Interviewer: The target is a thioesterase from Acidimicrobiales, possibly just one domain: MVCFDDAIESWMDFIGLGRPHREVHAVTTFSAQNHVTYVREVQEGANLKVTTQLLGFDWKRVHAIQVMWNVDENFIAATCEVMSLHVSEETRRVSEMDESAYSRLTEIWASHKELEVPDQVGQTMSVPGWPPSSP

The starting design is a 93-residue minibinder: GKSLFEMSIDELIDYAQKNPAERENMLFLIAMRAKREGGFTEEQLERARKLLKEVLEQAKKEGSPLANQLEEALKNGEGQDPFEFLLRLRRRQ

Modelled complex:
Amino acid sequence: MVCFDDAIESWMDFIGLGRPHREVHAVTTFSAQNHVTYVREVQEGANLKVTTQLLGFDWKRVHAIQVMWNVDENFIAATCEVMSLHVSEETRRVSEMDESAYSRLTEIWASHKELEVPDQVGQTMSVPGWPPSSP
Amino acid sequence: GKSLFEMSIDELIDYAQKNPAERENMLFLIAMRAKREGGFTEEQLERARKLLKEVLEQAKKEGSPLANQLEEALKNGEGQDPFEFLLRLRRRQ
Repeated sequence: MVCFDDAIESWMDFIGLGRPHREVHAVTTFSAQNHVTYVREVQEGANLKVTTQLLGFDWKRVHAIQVMWNVDENFIAATCEVMSLHVSEETRRVSEMDESAYSRLTEIWASHKELEVPDQVGQTMSVPGWPPSSP
Repeated sequence: GKSLFEMSIDELIDYAQKNPAERENMLFLIAMRAKREGGFTEEQLERARKLLKEVLEQAKKEGSPLANQLEEALKNGEGQDPFEFLLRLRRRQ
């Protein structure tokens, strides 16, 4: 079973920001925001798969949605929307990724831009009608 | 085929011209590539400036928030490389 933590590391490898690259370039990738939505319960022993879809990027940031699928019944079980920052370990500040990672993201976007965006992207948490009006 | 990282500047411009939906991201990639290679040739700069103008027109039609930055880069890049200015604007954000 793949969890979101394992999936984000695979995603970083895929886009060219994996551990070998980060160690050579003194970089870390920092998940600045995570928003997890549990959409539908799954039964014990369900076969689950996590996919990652690129939502946007620039030279400093990668925005993605990870979707956990129930493979047996073909539905979305959970999602994790992630904003990842490229950070220099030398300055401890947000920094620009190299051209190889940026070009890979550009190629991925060409393919991902046509994908339907899950409803869970961009959701905020609120209670309808809250806060109550004073009497 | 050939990855974007393996393409020359001229090939990157060709790719951007053929792929309108990618043009905004391609401008920044082309700008960074040119900076790392020591600048554009005169012919490449002419081609890249034309691409920038086309992307600006597209951005205006689509209401892209990037339109103001592209227009500023063209104005402040007269007599200079507008792509260097574009990269500086990006760093401010």

Where do they meet?

Designer: Mainly along a target helical stretch from Glu99 to Lys113, with Glu96 and the residues from Phe57 to Arg61 alongside. The binder contributes its N-terminal loop and helices 2 and 5. All structures and binding changes here are computational predictions, not observations. Each variant is compared with the best design so far, the parent sequence.

Interviewer: In helix 5, binder Arg91 forms a salt bridge with target Glu96. What does p.Arg91Lys do?

Designer: It is predicted to be neutral. Lysine keeps the positive charge, but the pose is too uncertain to tell whether the bridge survives.

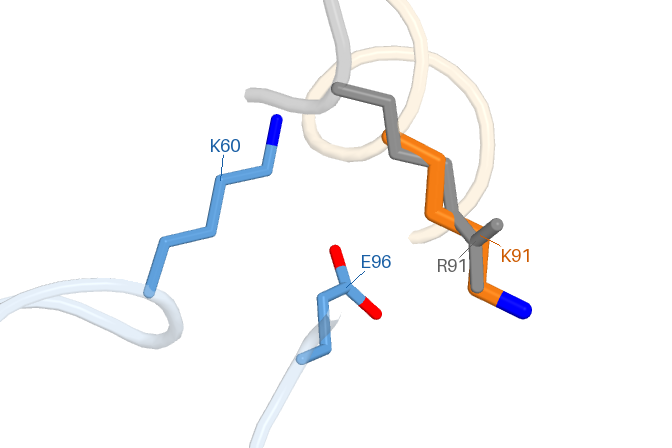
The p.Arg91Lys swap near target Lys60 and Glu96, with the old side chain gray, the new one orange and target residues blue. Throughout, dashed lines are the polar contacts of just the one model drawn; the description keeps to bonds found in a majority of the models.

Interviewer: Binder Phe5 rests against target Glu99 and Ser100, Ala21 against Lys113, and Arg90 against Trp59 while pairing with Glu96. What about p.Phe5Glu + p.Ala21Asp + p.Arg90Phe?

Designer: That is predicted to be deleterious, with no reliable placement. Adding acids and removing a base may suit this acidic site poorly, though no swap can be singled out.

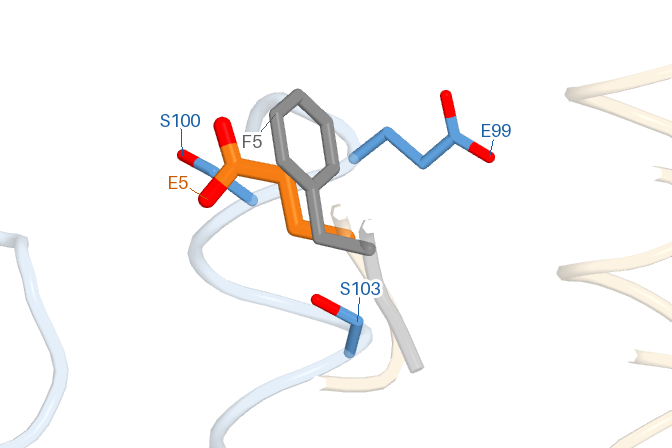
The p.Phe5Glu swap, laid onto the parent's pose, with target Glu99, Ser100 and Ser103.

Interviewer: Binder Leu4, in the N-terminal loop, touches target Thr106 and Glu107, and its backbone hydrogen-bonds to Glu107. And p.Leu4Thr?

Designer: The model makes it less likely to bind, and the pose is unresolved. Shorter, more polar threonine probably cannot cover the surface that leucine does.

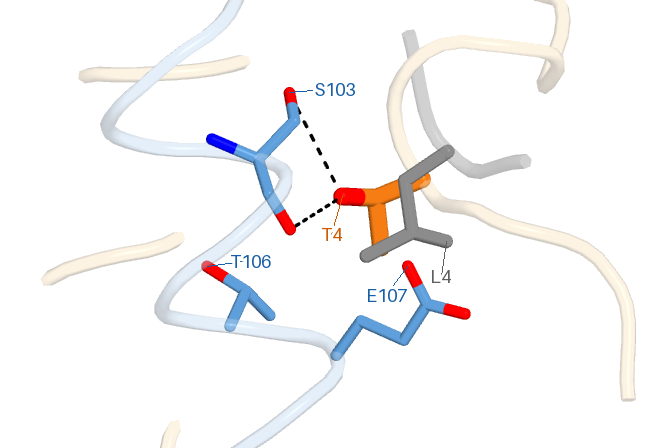
The p.Leu4Thr swap with target Ser103, Thr106 and Glu107.

Interviewer: In helix 2, binder Glu22 touches target Ala110 and forms a salt bridge with Lys113. How does p.Glu22Thr fare?

Designer: It is predicted to strengthen binding greatly and becomes the parent sequence. Thr22 gives up the bridge and sits against Thr106 and Ala110. Binder Asn25 and Met26 now reach Thr106 too, and Leu4 reaches Ser103. A compact, uncharged residue may let the helices fit more snugly.

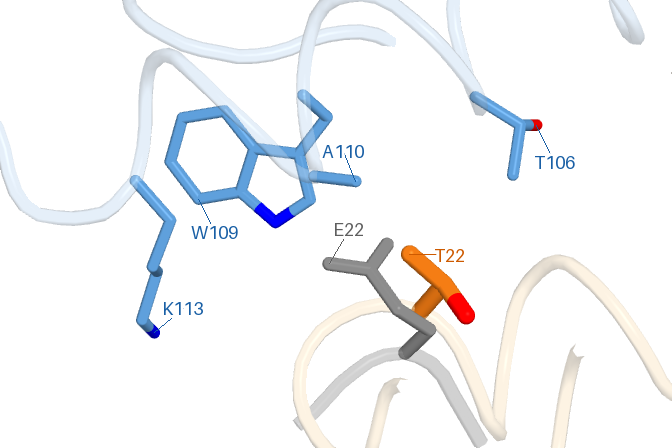
The p.Glu22Thr swap with target Thr106, Trp109, Ala110 and Lys113.

Interviewer: Take p.Leu4His + p.Asn25Thr + p.Arg33Tyr. Binder Leu4 lies along the target helix, Asn25 touches Phe57, Tyr102 and Thr106 with a hydrogen bond to Tyr102, and Arg33 pairs with Glu99.

Designer: Together they are predicted to be severely damaging, leaving no trustworthy pose. Nonpolar packing, a hydrogen bond and a charge pair are all at risk, and their shares cannot be separated.

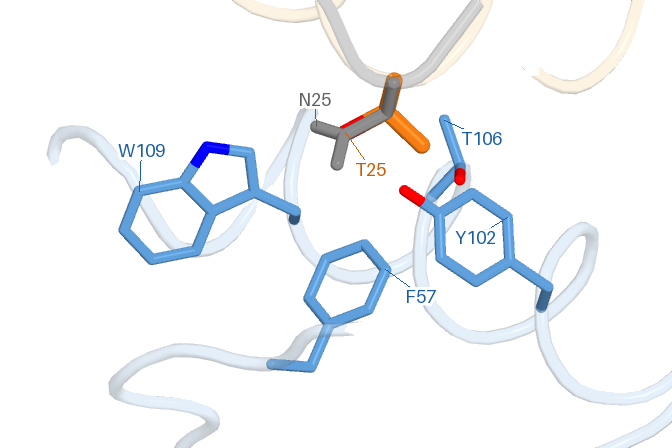
The p.Asn25Thr swap, laid onto the parent's pose, with target Phe57, Tyr102, Thr106 and Trp109.

Interviewer: Binder Ser3 grazes target Glu107, and Met26 leans on Thr106. What comes of p.Ser3Met + p.Met26Lys?

Designer: Predicted binding weakens sharply. Met3 settles against Glu107, while Lys26 only skims Thr106. Binder Thr22 gains Trp109, and Gln93 gains Asp58 and Trp59, but the Leu4–Ser103, Ala21–Lys113 and Arg90–Glu96 contacts disappear. A charge at 26 may unsettle the fit, although Met3 could also be responsible.

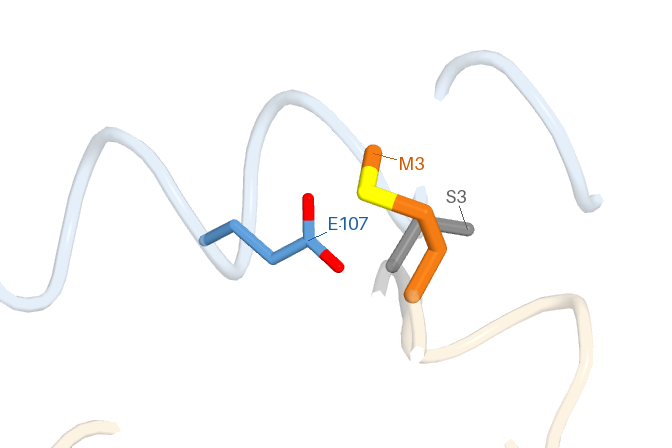
The p.Ser3Met swap beside target Glu107.

Interviewer: In this parent sequence, binder Arg91 only brushes target Glu96. What of p.Arg91Gln?

Designer: It is predicted to be tolerated. The Gln91 backbone hydrogen-bonds to target Lys60, and binder Gln93 meets Asp58. With lysine and glutamine both accepted, arginine seems dispensable here.

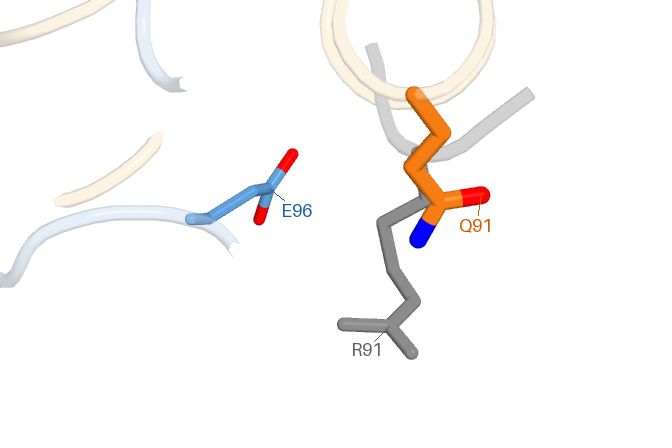
The p.Arg91Gln swap near target Glu96.

Interviewer: Binder Leu29, in helix 2, contacts target Tyr102, Ser103 and Thr106, while Glu24 and helix 3's Leu45 make no lasting target contact. How about p.Glu24Val + p.Leu29Ile + p.Leu45Arg?

Designer: The combination is predicted to be beneficial, and all three swaps carry forward. Ile29 keeps the same partners, and Val24 and Arg45 stay off the target. Binder Gln93 touches Asp58 and hydrogen-bonds to the Trp59 backbone. Isoleucine's shape or the more positive net charge might help, but the contacts don't settle it.

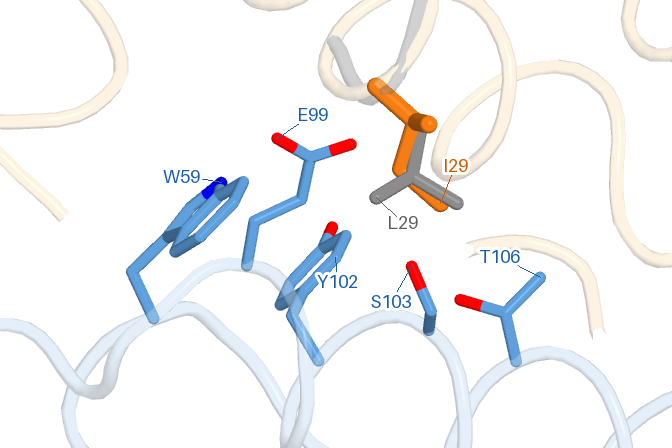
The p.Leu29Ile swap with target Trp59, Glu99, Tyr102, Ser103 and Thr106.

Interviewer: What about p.Asp10Glu + p.Asp14Glu + p.Gln17Glu, at binder helix 1 positions with no persistent target contact?

Designer: The prediction is neutral. The glutamates stay clear of the target too, which probably explains it.

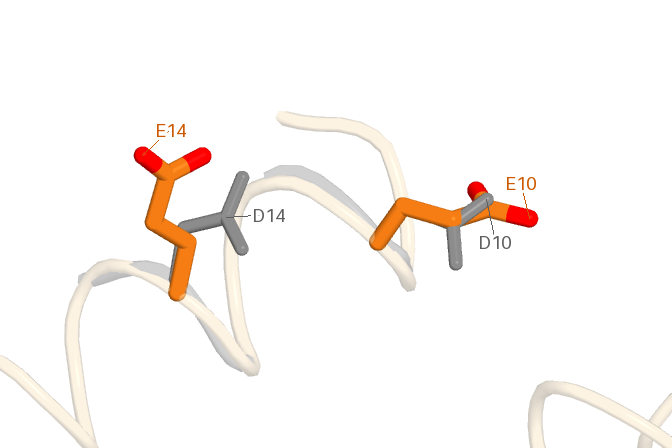
The p.Asp10Glu and p.Asp14Glu swaps, with no target residue close enough to draw.

Interviewer: Binder Met32, in helix 2, lies against target Trp59. What does p.Met32Leu do?

Designer: Predicted binding is about unchanged, so the parent sequence stays. Leu32 keeps Trp59 and adds Glu99. Either nonpolar side chain apparently suits the tryptophan ring.

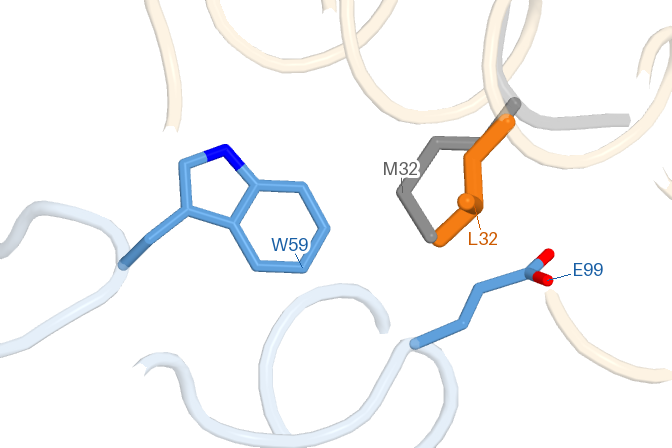
The p.Met32Leu swap with target Trp59 and Glu99.

Interviewer: Binder Ser3 is just within reach of target Glu107, and Leu4 covers Ser103, Thr106 and Glu107. And p.Ser3His + p.Leu4Ala?

Designer: This variant is far less likely to bind, by the model, and cannot be placed with confidence. Losing leucine's bulk would fit the threonine result, though His3 may contribute.

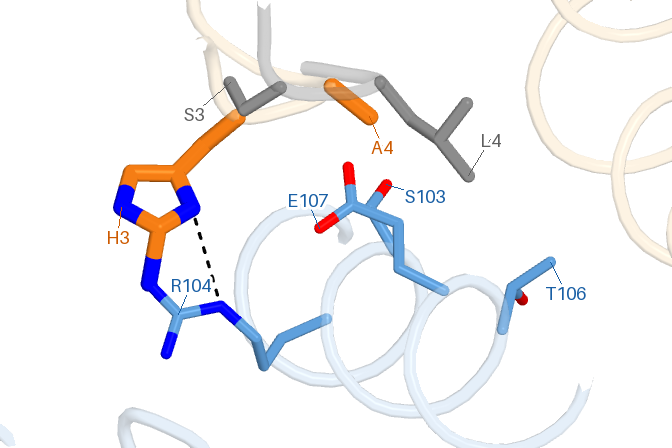
The p.Ser3His and p.Leu4Ala swaps with target Ser103, Arg104, Thr106 and Glu107.

Interviewer: Consider p.Met32Trp + p.Gln93Trp. Binder Met32 touches target Trp59, while the terminal Gln93 touches Asp58 and hydrogen-bonds with Trp59, Lys60 and Arg61.

Designer: The pair is predicted to weaken binding. Trp32 contacts Glu99 instead of Trp59, and Trp93 trades the glutamine's contacts for a backbone hydrogen bond to Tyr102. One or both rings may be too bulky for the space around target Trp59.

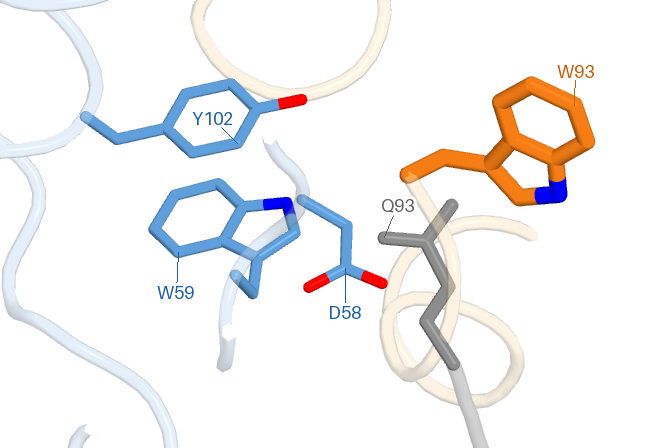
The p.Gln93Trp swap, with the old binder laid onto the new pose, near target Asp58, Trp59 and Tyr102.

Interviewer: Binder Phe5 still rests on target Glu99 and Ser100. What happens with p.Phe5Ala?

Designer: It is predicted to be tolerated. Ala5 has no stable target contact, so the ring seems to add little against these polar residues. The earlier loss with Glu5 may reflect its charge or the accompanying swaps.

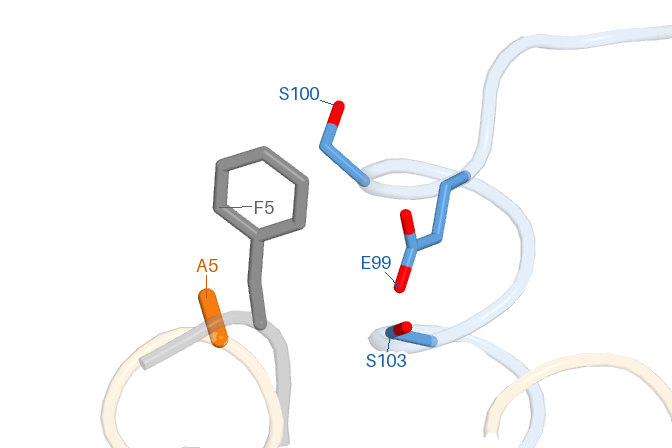
The p.Phe5Ala swap with target Glu99, Ser100 and Ser103.

Interviewer: And p.Asp14Glu + p.Met32Leu, with binder Asp14 off the interface and Met32 on target Trp59?

Designer: The model rates it neutral. Glu14 stays away, and Leu32 again touches Trp59 and Glu99, consistent with both swaps being conservative.

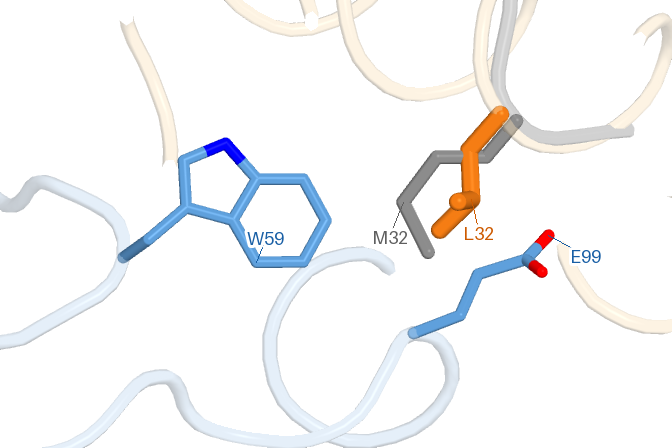
The p.Met32Leu swap in this variant, beside target Trp59 and Glu99.

Interviewer: Binder Met26 contacts target Thr106, and Met32 contacts Trp59. What about p.Met26Ile + p.Met32Leu?

Designer: This is predicted to be advantageous and becomes the parent sequence. Ile26 only grazes Thr106, while Leu32 spans Trp59 and Glu99. Binder Ile29 loses Thr106, but both it and Arg33 now press against Glu99, and Asn19 reaches Ala110. Since Leu32 alone is neutral, Ile26 or the pairing probably accounts for the gain, perhaps by reseating helix 2. Both Lys26 and Ile26 loosen the Thr106 contact, so that loosening cannot by itself explain the lysine variant's loss.

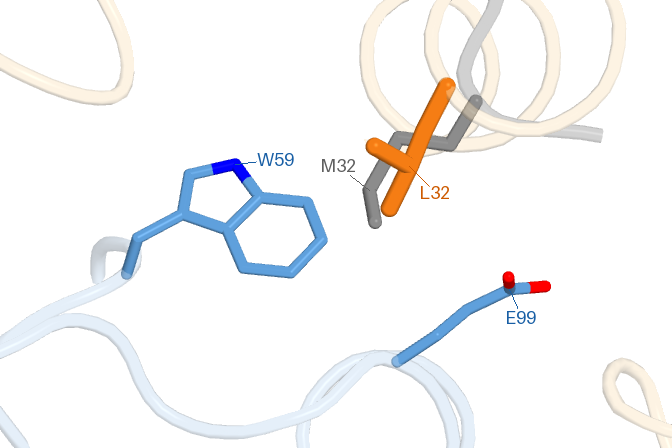
The p.Met32Leu swap, here accompanying p.Met26Ile, with target Trp59 and Glu99.

Interviewer: Further along helix 2, binder Arg36 forms a salt bridge with target Glu99. How does p.Arg36Ser fare?

Designer: It is predicted to be strongly deleterious, and no dependable pose emerges. Serine has neither the charge nor the reach of arginine, so losing the bridge is the likely cause.

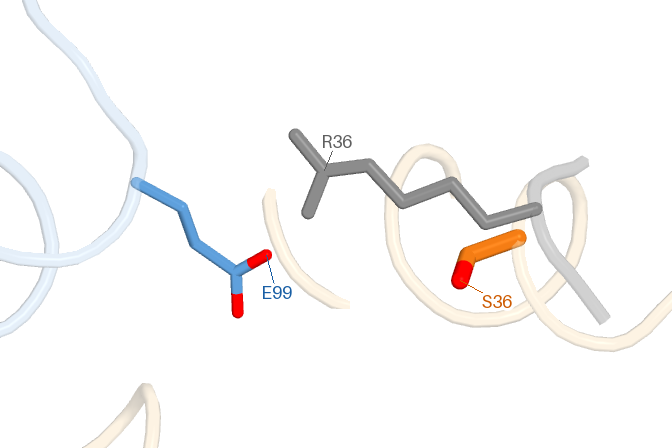
The p.Arg36Ser swap, laid onto the parent's pose, with target Glu99.

Interviewer: Binder Arg33 both lies against target Glu99 and forms a salt bridge with it. What of p.Arg33Gln?

Designer: Binding is predicted to weaken greatly, and the placement becomes uncertain. Glutamine can hydrogen-bond but is uncharged, which suggests that the charge matters, as it may in the variant containing Tyr33.

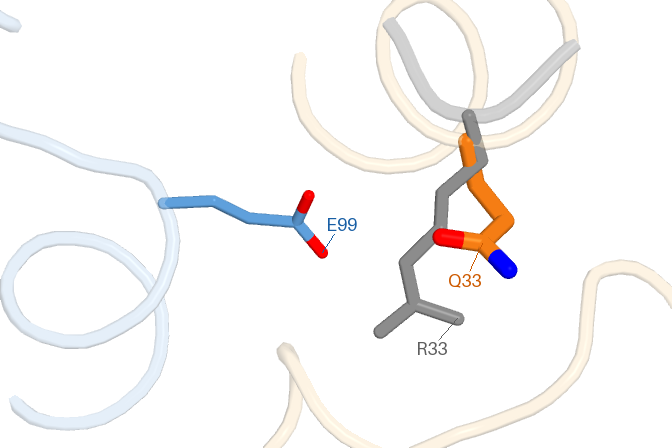
The p.Arg33Gln swap, laid onto the parent's pose, with target Glu99.

Interviewer: Which design comes out best overall?

Designer: The one carrying p.Glu22Thr + p.Glu24Val + p.Met26Ile + p.Leu29Ile + p.Met32Leu + p.Leu45Arg. It is far more likely to bind than the start, by the model, and its interface is confidently predicted.

Its sequence is: GKSLFEMSIDELIDYAQKNPATRVNILFIIALRAKREGGFTEEQRERARKLLKEVLEQAKKEGSPLANQLEEALKNGEGQDPFEFLLRLRRRQ

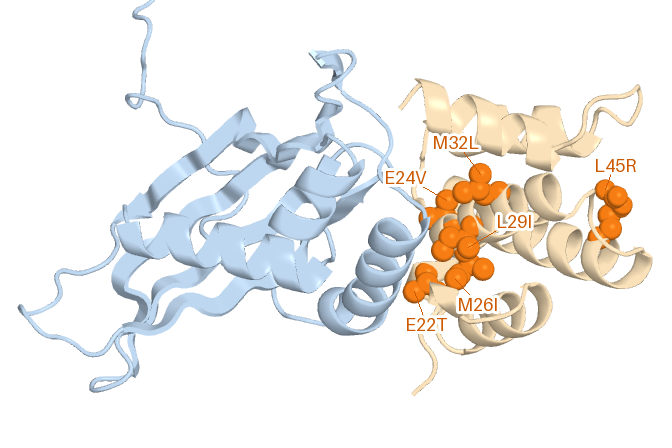
The whole final complex, with the target pale blue, the binder pale orange and side chains that differ from the start as orange spheres.

Interviewer: So what does this target want from a binder?

Designer: The predictions favor arginines at binder positions 33 and 36, both paired with target Glu99, and leucine at 4 against Ser103, Thr106 and Glu107. At 22, compact threonine against Thr106 and Ala110 is preferred to glutamate, despite the lost salt bridge. The best design has medium-sized nonpolar residues at 26, 29 and 32, with methionine or leucine at 32 covering target Trp59.

It also retains binder Asn25 hydrogen-bonded to Tyr102, Arg90 paired with Glu96 and Gln93 beside Asp58 and Trp59, though none is tested alone. Positions 5 and 91 and the tested helix 1 positions allow some freedom. The predictions argue against removing either arginine at Glu99 or shrinking Leu4 and, less certainly, against a charge at 26 or bulky rings at 32 and 93.